Substitutions in a nanobody against an ABM domain protein

The target is an ABM domain-containing protein from an Ignavibacteria bacterium, and the sequence used may be just one domain of it. The site is a largely helical patch bordered by loops, with both charged and nonpolar side chains.

Target sequence: MDKKIFWVLDTEIKDGKTDEVKSLMNEMIDFTQKNEPGAVHYEWFISSDSKKCTLFEHYSDSDAAMVHLNSFGKNFGMRFMSLLAVKKYVVFGKPDENLKNALDKLGCIYMESISGFSKIINFCYCF

Starting nanobody: DVQLQASGGGSVQAGGSLRLSCVASQNLSSTEIMGWYRQVPGSQRERVALIAGDIILYAGSVEGRFTISRDNAKNSIYLQMNNLKPEDSAVYYCRAGGIRSYWGQGTQVTVSS

Computed backbone of the complex, before any changes:
């Protein structure tokens, strides 16, 4: 059974904060890449006018997502909220009870898979 | 592949203690997700405790009674289970891995009234 958790977080950069957002982004990317082997994909996207950031995050399962949420809250949460305004949070997959309880506190739209496919491209040792 | 060997299960009276051990066949990074899960027949496997770097998470039902720890020198994690209750009876499994999870064989814990 596919236990992957994805989410898309749409934000607006607060006025005058773009350089500070880029600094925070680099710290969060480096920390996540180094400390979270369960973070399969973690990428920030910026709008052409540089006023919006969208984060795409893919976690291998609900426990990996929980590790990320706890690390985020501990290390980055206050800075993130001071620099970015969250506008939309959409979570894809089937969070387990623990993850759903945490996500409910943050406010999100839950979307379960109906149908689709994913191709595996030698990202892991199971090829 | 990582092989995981869990041990330390057994029978104990309510209020007693047990210590589970899980040994990995190779060195794992201290940031690797490792944890203990349990399952009773007819139910889904549930997370009991998880450690990944300095992040430690417990199920609410065991918080304050169970302690997970990691010994990187021995490629091991442990679960100290104190003040055991009959509802803690289950097969306990250890897990390692981030993108791909590896599971050990279960060890039975039975707590009698």
């Amino acid at each position: 059974m596919d236990k992957k958790i994805f989410w898309v977080l749409d934000t607006e950069i607060k006025d005058g904060k773009t350089d500070e957002v880029k600094s925070l982004m680099n710290e969060m990317i480096d920390f996540t890449q180094k400390n979270e082997p369960g973070a399969v994909h973690y990428e920030w996207f910026i709008s052409s006018d540089s006023k919006k950031c969208t984060l795409f995050e893919h976690y291998s399962d609900s426990d990996a997502a929980m590790v990320h949420l706890n690390s985020f809250g501990k290390n980055f949460g206050m800075r993130f909220m001071s620099l970015l305004a969250v506008k939309k949070y959409v979570v894809f997959g089937k969070p387990d009870e623990n993850l759903k309880n945490a996500l409910d506190k943050l406010g999100c739209i839950y979307m379960e898979s109906i149908s689709g496919f994913s191709k595996i491209i030698n990202f892991c040792y199971c090829f | 592949d990582v092989q995981l060997q869990a041990s330390g299960g057994g029978s104990v009276q309510a209020g007693g203690s047990l210590r589970l051990s899980c040994v990995a066949s190779q060195n794992l990074s201290s940031t690797e997700i490792m944890g203990w899960y349990r399952q009773v027949p007819g139910s889904q496997r549930e997370r009991v405790a998880l450690i990944a770097g300095d992040i430690i998470l417990y199920a609410g039902s065991v918080e304050g009674r169970f302690t997970i720890s990691r010994d990187n020198a021995k490629n091991s994690i442990y679960l100290q289970m104190n003040n055991l209750k009959p509802e803690d009876s289950a097969v306990y499994y250890c897990r390692a891995g981030g993108i791909r999870s590896y599971w050990g064989q279960g060890t039975q814990v039975t707590v009698s009234s």

None of these binders has been made or assayed, so every structure and every effect on binding is a computed prediction. Residues are numbered sequentially along each chain, without an antibody numbering scheme.

In the starting model, the binder's Y37, R47 and R95 converge on target D63, and R95 also pairs with target D61. CDR2 lies along the target helix that carries M66, V67, N70, S71 and K74, while CDR1 touches target N35 and A64. Each trial makes substitutions in the binder and is compared with the current lead, the best design so far.

1. E32 in CDR1 only grazes target P37. What does shortening it with E32→D do? Predicted binding is essentially unchanged, and the starting design remains the current lead. D32 also grazes P37, and the backbone of binder I99 gains a hydrogen bond to that proline's backbone. In this pose, the length of the acid seems to matter little.

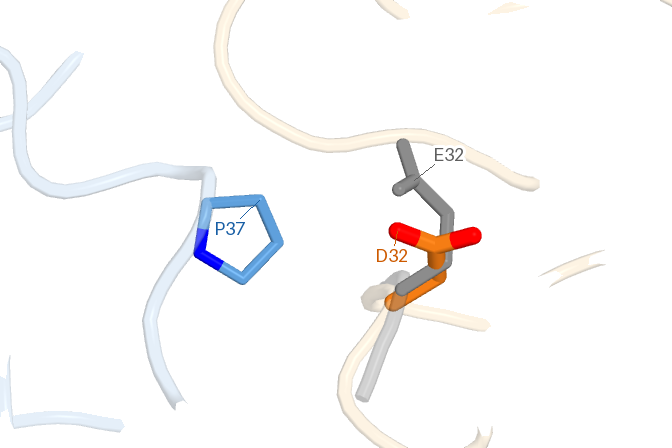
E32→D near target P37, with the old side chain in gray, the new one in orange and target residues in blue. Dashes in these pictures mark polar contacts in a single prediction; the text follows the consensus of the predictions, so the two can differ.

2. L50 in CDR2 rests against target D63 and V67, and the backbone of G98 in CDR3 hydrogen-bonds to target S60. How does L50→Y + G98→N fare? Predicted binding is greatly reduced, and no reliable complex forms in the model. Tyrosine may crowd the helix, or asparagine may disturb a backbone shape that glycine allows. This trial cannot separate the two.

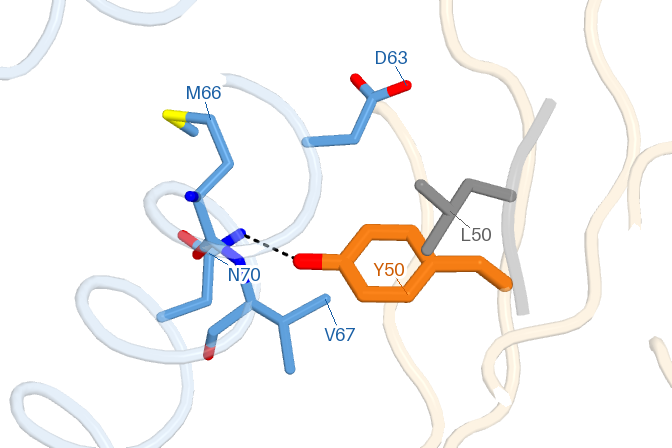
L50→Y beside target D63, M66, V67 and N70.

3. I33 in CDR1 sits against target A64. What follows from I33→S? Predicted binding is sharply reduced, leaving the binder without a dependable pose. Serine is small and polar, so it probably fails to cover the nonpolar spot around the alanine.

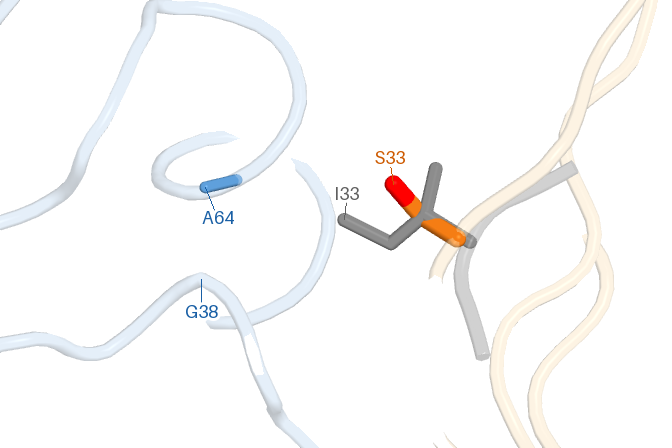
I33→S near target G38 and A64.

4. R95 in CDR3 forms salt bridges with target D61 and D63. What is the effect of R95→N? The result is greatly reduced predicted binding and an uncertain placement on the target. Asparagine has neither the charge nor the reach of arginine, and both are likely needed to engage these aspartates.

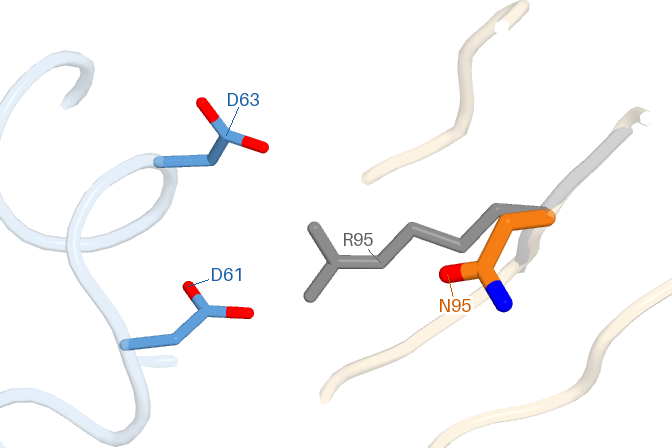
R95→N near target D61 and D63, with the variant overlaid on the earlier pose.

5. I55 in CDR2 lies against target N70 and S71. How does the design respond to I55→E? Predicted binding is much reduced, and the model cannot settle on a pose. Although these target residues are polar, isoleucine covers them by close packing. A carboxylate there would probably give up water without adequate compensation.

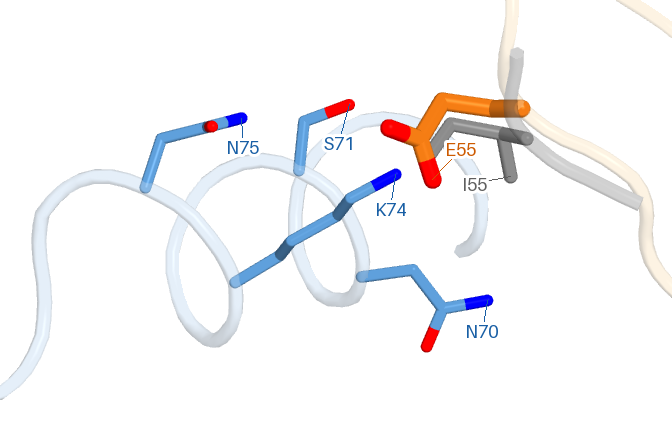
I55→E beside target N70, S71, K74 and N75.

6. R100 in CDR3 has no lasting contact with the target. What comes of R100→V? Predicted binding is reduced. Valine makes no lasting contact either, so the contacts do not explain the loss.

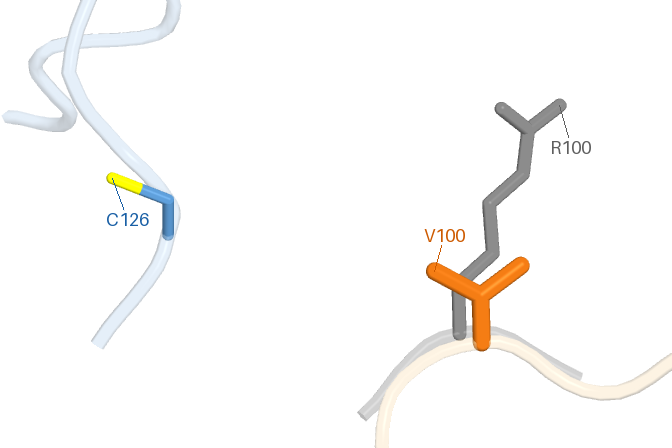
R100→V with target C126.

7. L50 touches target D63 and V67, while R100 has no regular partner. What happens with L50→Y + R100→M? Predicted binding is strongly reduced, with no trustworthy pose. Tyrosine at 50 has now appeared in two variants that lose their pose, which makes crowding there a reasonable suspicion, though neither isolates it.

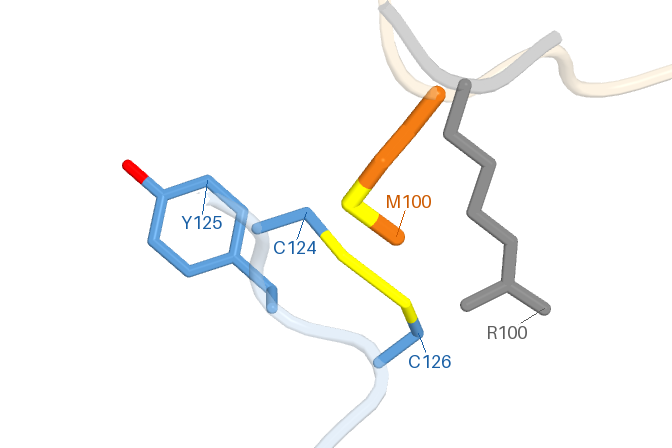
R100→M near target C124, Y125 and C126, with the variant overlaid on the earlier pose.

8. In CDR2, I55 covers target N70 and S71, and L57 covers target M66 and N70. Where does I55→G + L57→A leave the design? Predicted binding is heavily reduced, and the complex becomes uncertain. Trimming both side chains probably removes much of the surface that fits against the helix, but their separate shares are unknown.

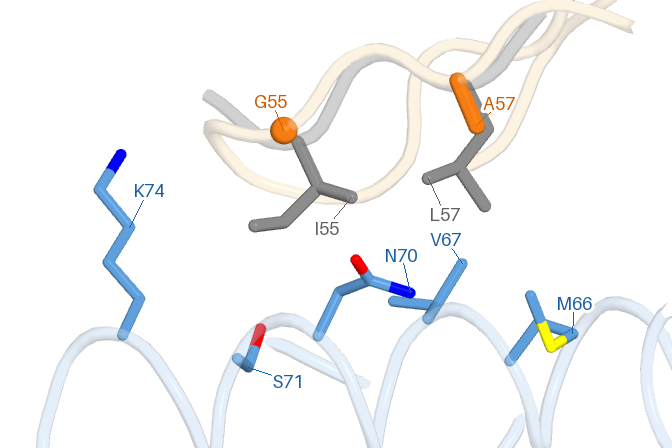
I55→G + L57→A beside target M66, V67, N70, S71 and K74, with the variant overlaid on the earlier pose.

9. I33 meets the target at A64. What does I33→Y do? Predicted binding is improved, and this variant becomes the current lead. Y33 packs against target D63, A64 and V67 and hydrogen-bonds to target D61. Binder E32 now touches target E36 and P37, bringing like charges together, while binder T31 loses target N35 and binder I55 loses target S71. The broad ring and its hydroxyl appear to outweigh those costs, suiting a spot where nonpolar and polar groups meet.

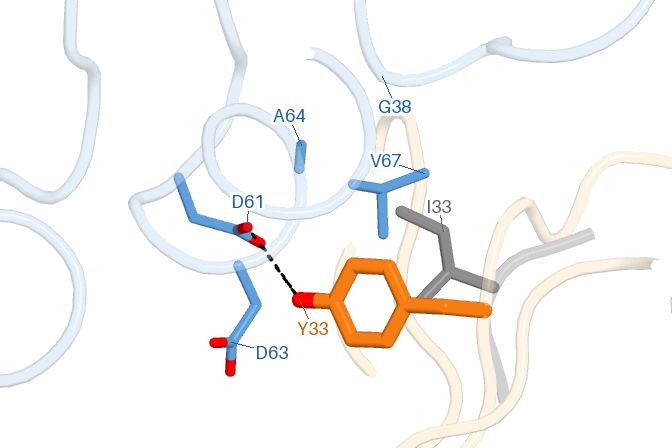
I33→Y among target G38, D61, D63, A64 and V67.

10. M34 in CDR1 makes no regular contact with the target. How does M34→R turn out? Predicted binding is greatly reduced, and no convincing pose emerges. This position usually points into a nanobody's core, so a buried charge could disrupt the support for CDR1.

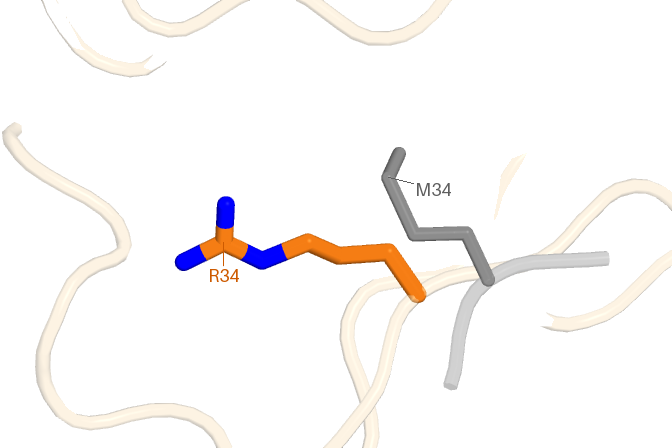
M34→R, with no target residue close enough to be drawn.

11. Y33 hydrogen-bonds to target D61 and lies against target D63, A64 and V67. What follows from Y33→P? The model gives steeply reduced predicted binding and cannot place the binder reliably. Proline lacks the aromatic ring and the hydroxyl, and it may also distort the backbone.

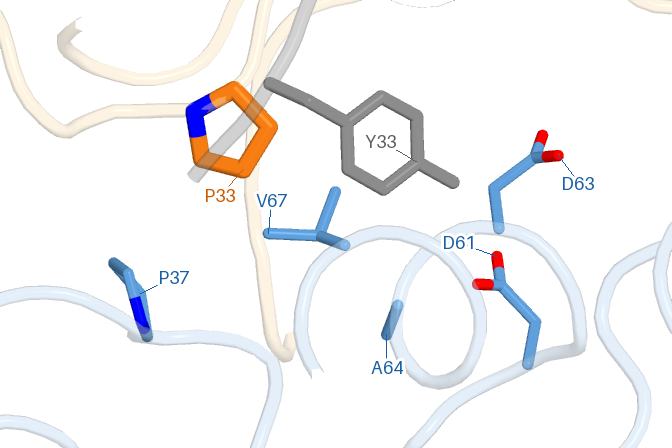
Y33→P near target P37, D61, D63, A64 and V67.

12. In CDR3, I99 rests on target P37 and R100 has no steady partner. What is the effect of I99→A + R100→V? Predicted binding is improved, and both substitutions pass into the current lead. A99 lightly brushes target P37, G38, V40 and S60, while V100 makes no lasting contact. Binder R95 also loses an unfavorable approach to target K3. A smaller residue at 99 may let the loop settle better. Since R100→V alone reduced predicted binding in trial 6, I99→A is the likelier contributor, but it is not tried alone and the background now includes Y33.

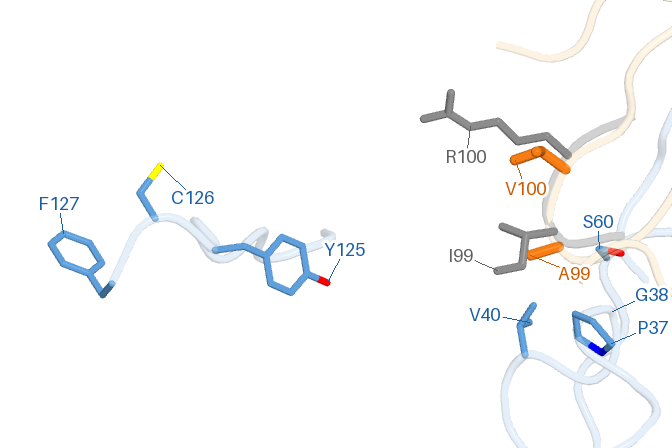
I99→A + R100→V with target P37, G38, V40, S60, Y125, C126 and F127.

13. L57 now packs against target M66, and R95 forms salt bridges with target D2, D61 and D63. How does L57→F + R95→K fare? Predicted binding is sharply reduced. F57 touches M66 and N70, and K95 keeps the bridges to D61 and D63 but loses D2. Lysine may hold the acids less well than arginine's broad guanidinium group, or phenylalanine may fit the helix poorly. Neither can be singled out.

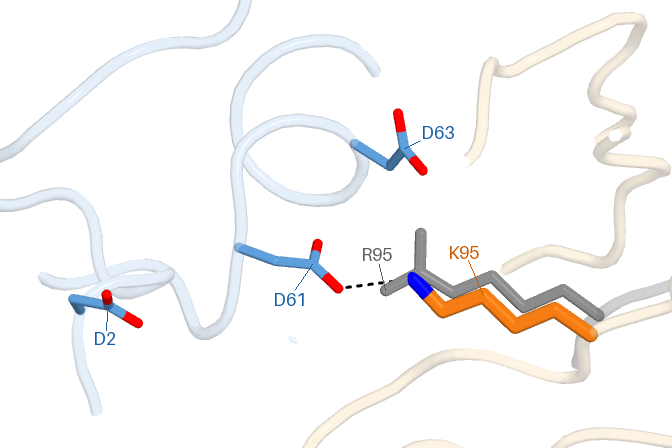
R95→K near target D2, D61 and D63.

14. S101 in CDR3 just brushes target D2 and D61. What happens with S101→A? Predicted binding is improved, so A101 joins the current lead. Alanine makes no steady contact, but the pose shifts. Binder T31 regains target N35, and binder Y33 reaches target E36 and P37. Binder E32 moves away from the like charge of target E36, though it loses a hydrogen bond to the backbone of target G38. The benefit probably comes from this resettling of CDR1.

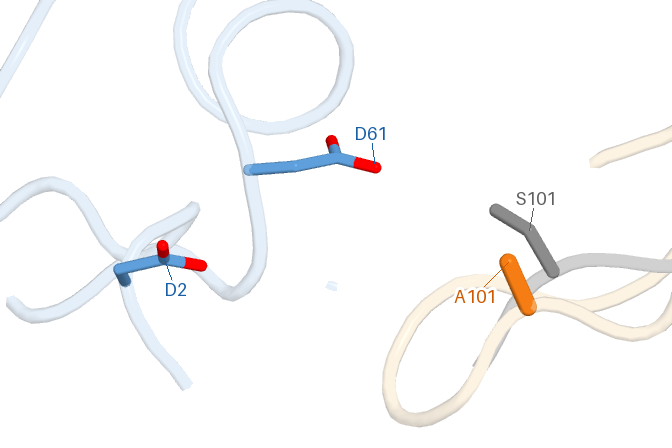
S101→A near target D2 and D61.

15. Y33 now lies against target E36, P37, G38, A64 and V67 and hydrogen-bonds to the G38 backbone. What does Y33→L do? Predicted binding is greatly reduced. Leucine only skims A64 and V67, and a new contact between binder L50 and target D63 does not compensate. An aliphatic side chain apparently cannot span loop and helix as tyrosine does, and it offers no hydrogen bond.

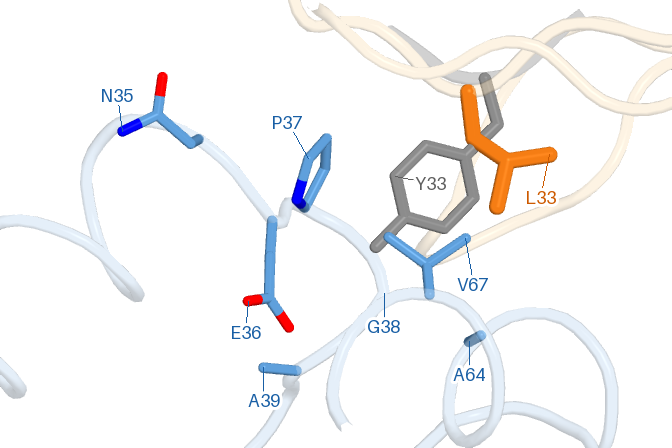
Y33→L among target N35, E36, P37, G38, A39, A64 and V67.

16. E32 now packs against target P37. How does E32→D fare in this setting? Predicted binding is reduced. The shorter aspartate only grazes the proline. The same substitution was neutral in trial 1, when glutamate had little contact to lose, so its extra methylene seems to matter once the pose brings it against P37.

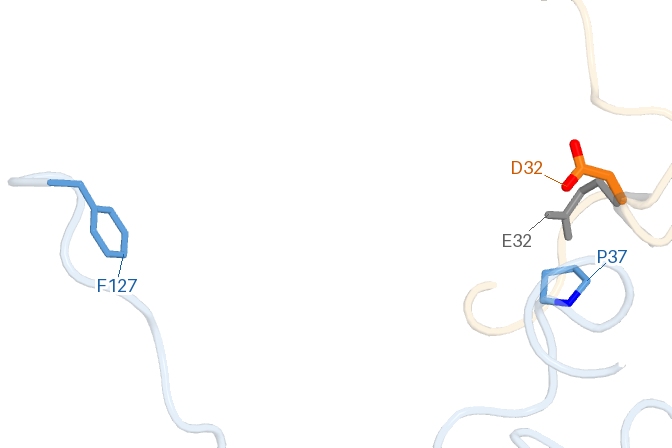
E32→D with target P37 and F127.

17. G97 in CDR3 has no persistent contact with the target. What comes of G97→V? Predicted binding is strongly reduced, and the pose is no longer dependable. Lost contacts cannot explain this, but a branched side chain may prevent the loop shape that positions binder R95 and G98.

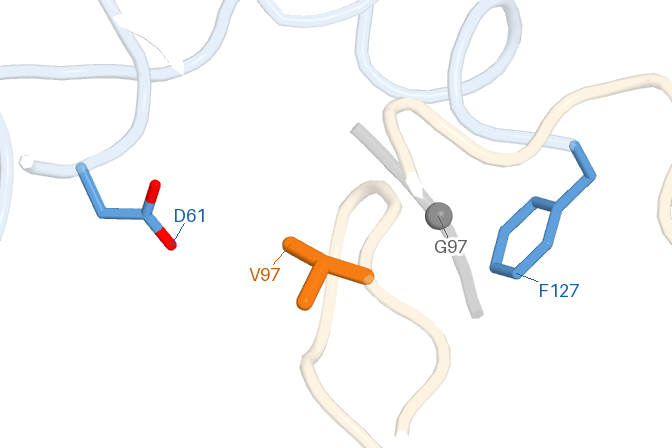
G97→V near target D61 and F127.

The best design is the one from trial 14, carrying I33→Y + I99→A + R100→V + S101→A. Its predicted binding is greatly improved over the start, and its interface is modelled with confidence.

Final nanobody: DVQLQASGGGSVQAGGSLRLSCVASQNLSSTEYMGWYRQVPGSQRERVALIAGDIILYAGSVEGRFTISRDNAKNSIYLQMNNLKPEDSAVYYCRAGGAVAYWGQGTQVTVSS

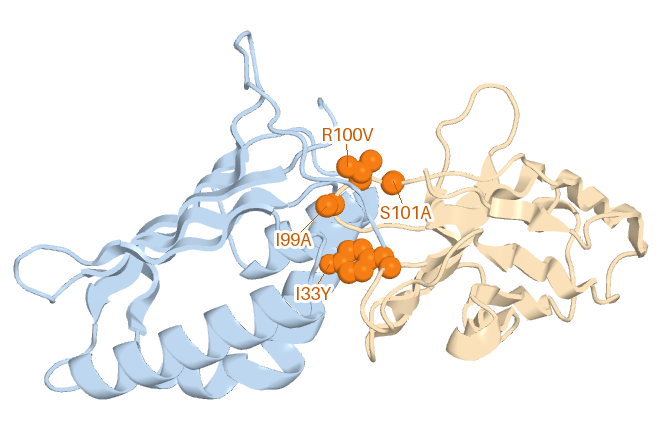
The final complex, with the target in pale blue, the binder in pale orange and side chains that differ from the start as orange spheres.

Against this target, the predictions favor a tyrosine at binder position 33 that spans the E36–G38 loop and the helix at A64 and V67. The target's acidic D61 and D63 are served by binder R95 and R47, with a hydrogen bond from binder Y37. Along the helix, the favored CDR2 keeps nonpolar A52, I55 and L57 against target V67, N70, S71 and M66, and pairs D54 with target K74. In CDR1, T31 rests on target N35, and glutamate at 32 reaches target P37.

The predictions also favor a compact CDR3, with glycines at 97 and 98 and alanines at 99 and 101, in which the G98 and A99 backbones hydrogen-bond to target S60 and P37. They argue against serine, proline or leucine at binder position 33, arginine at 34, glutamate at 55, asparagine at 95 and valine at 97, and against trimming 55 and 57 together. Tyrosine at 50, phenylalanine at 57, lysine at 95, asparagine at 98 and methionine at 100 are suspect, though each is tried only alongside another substitution.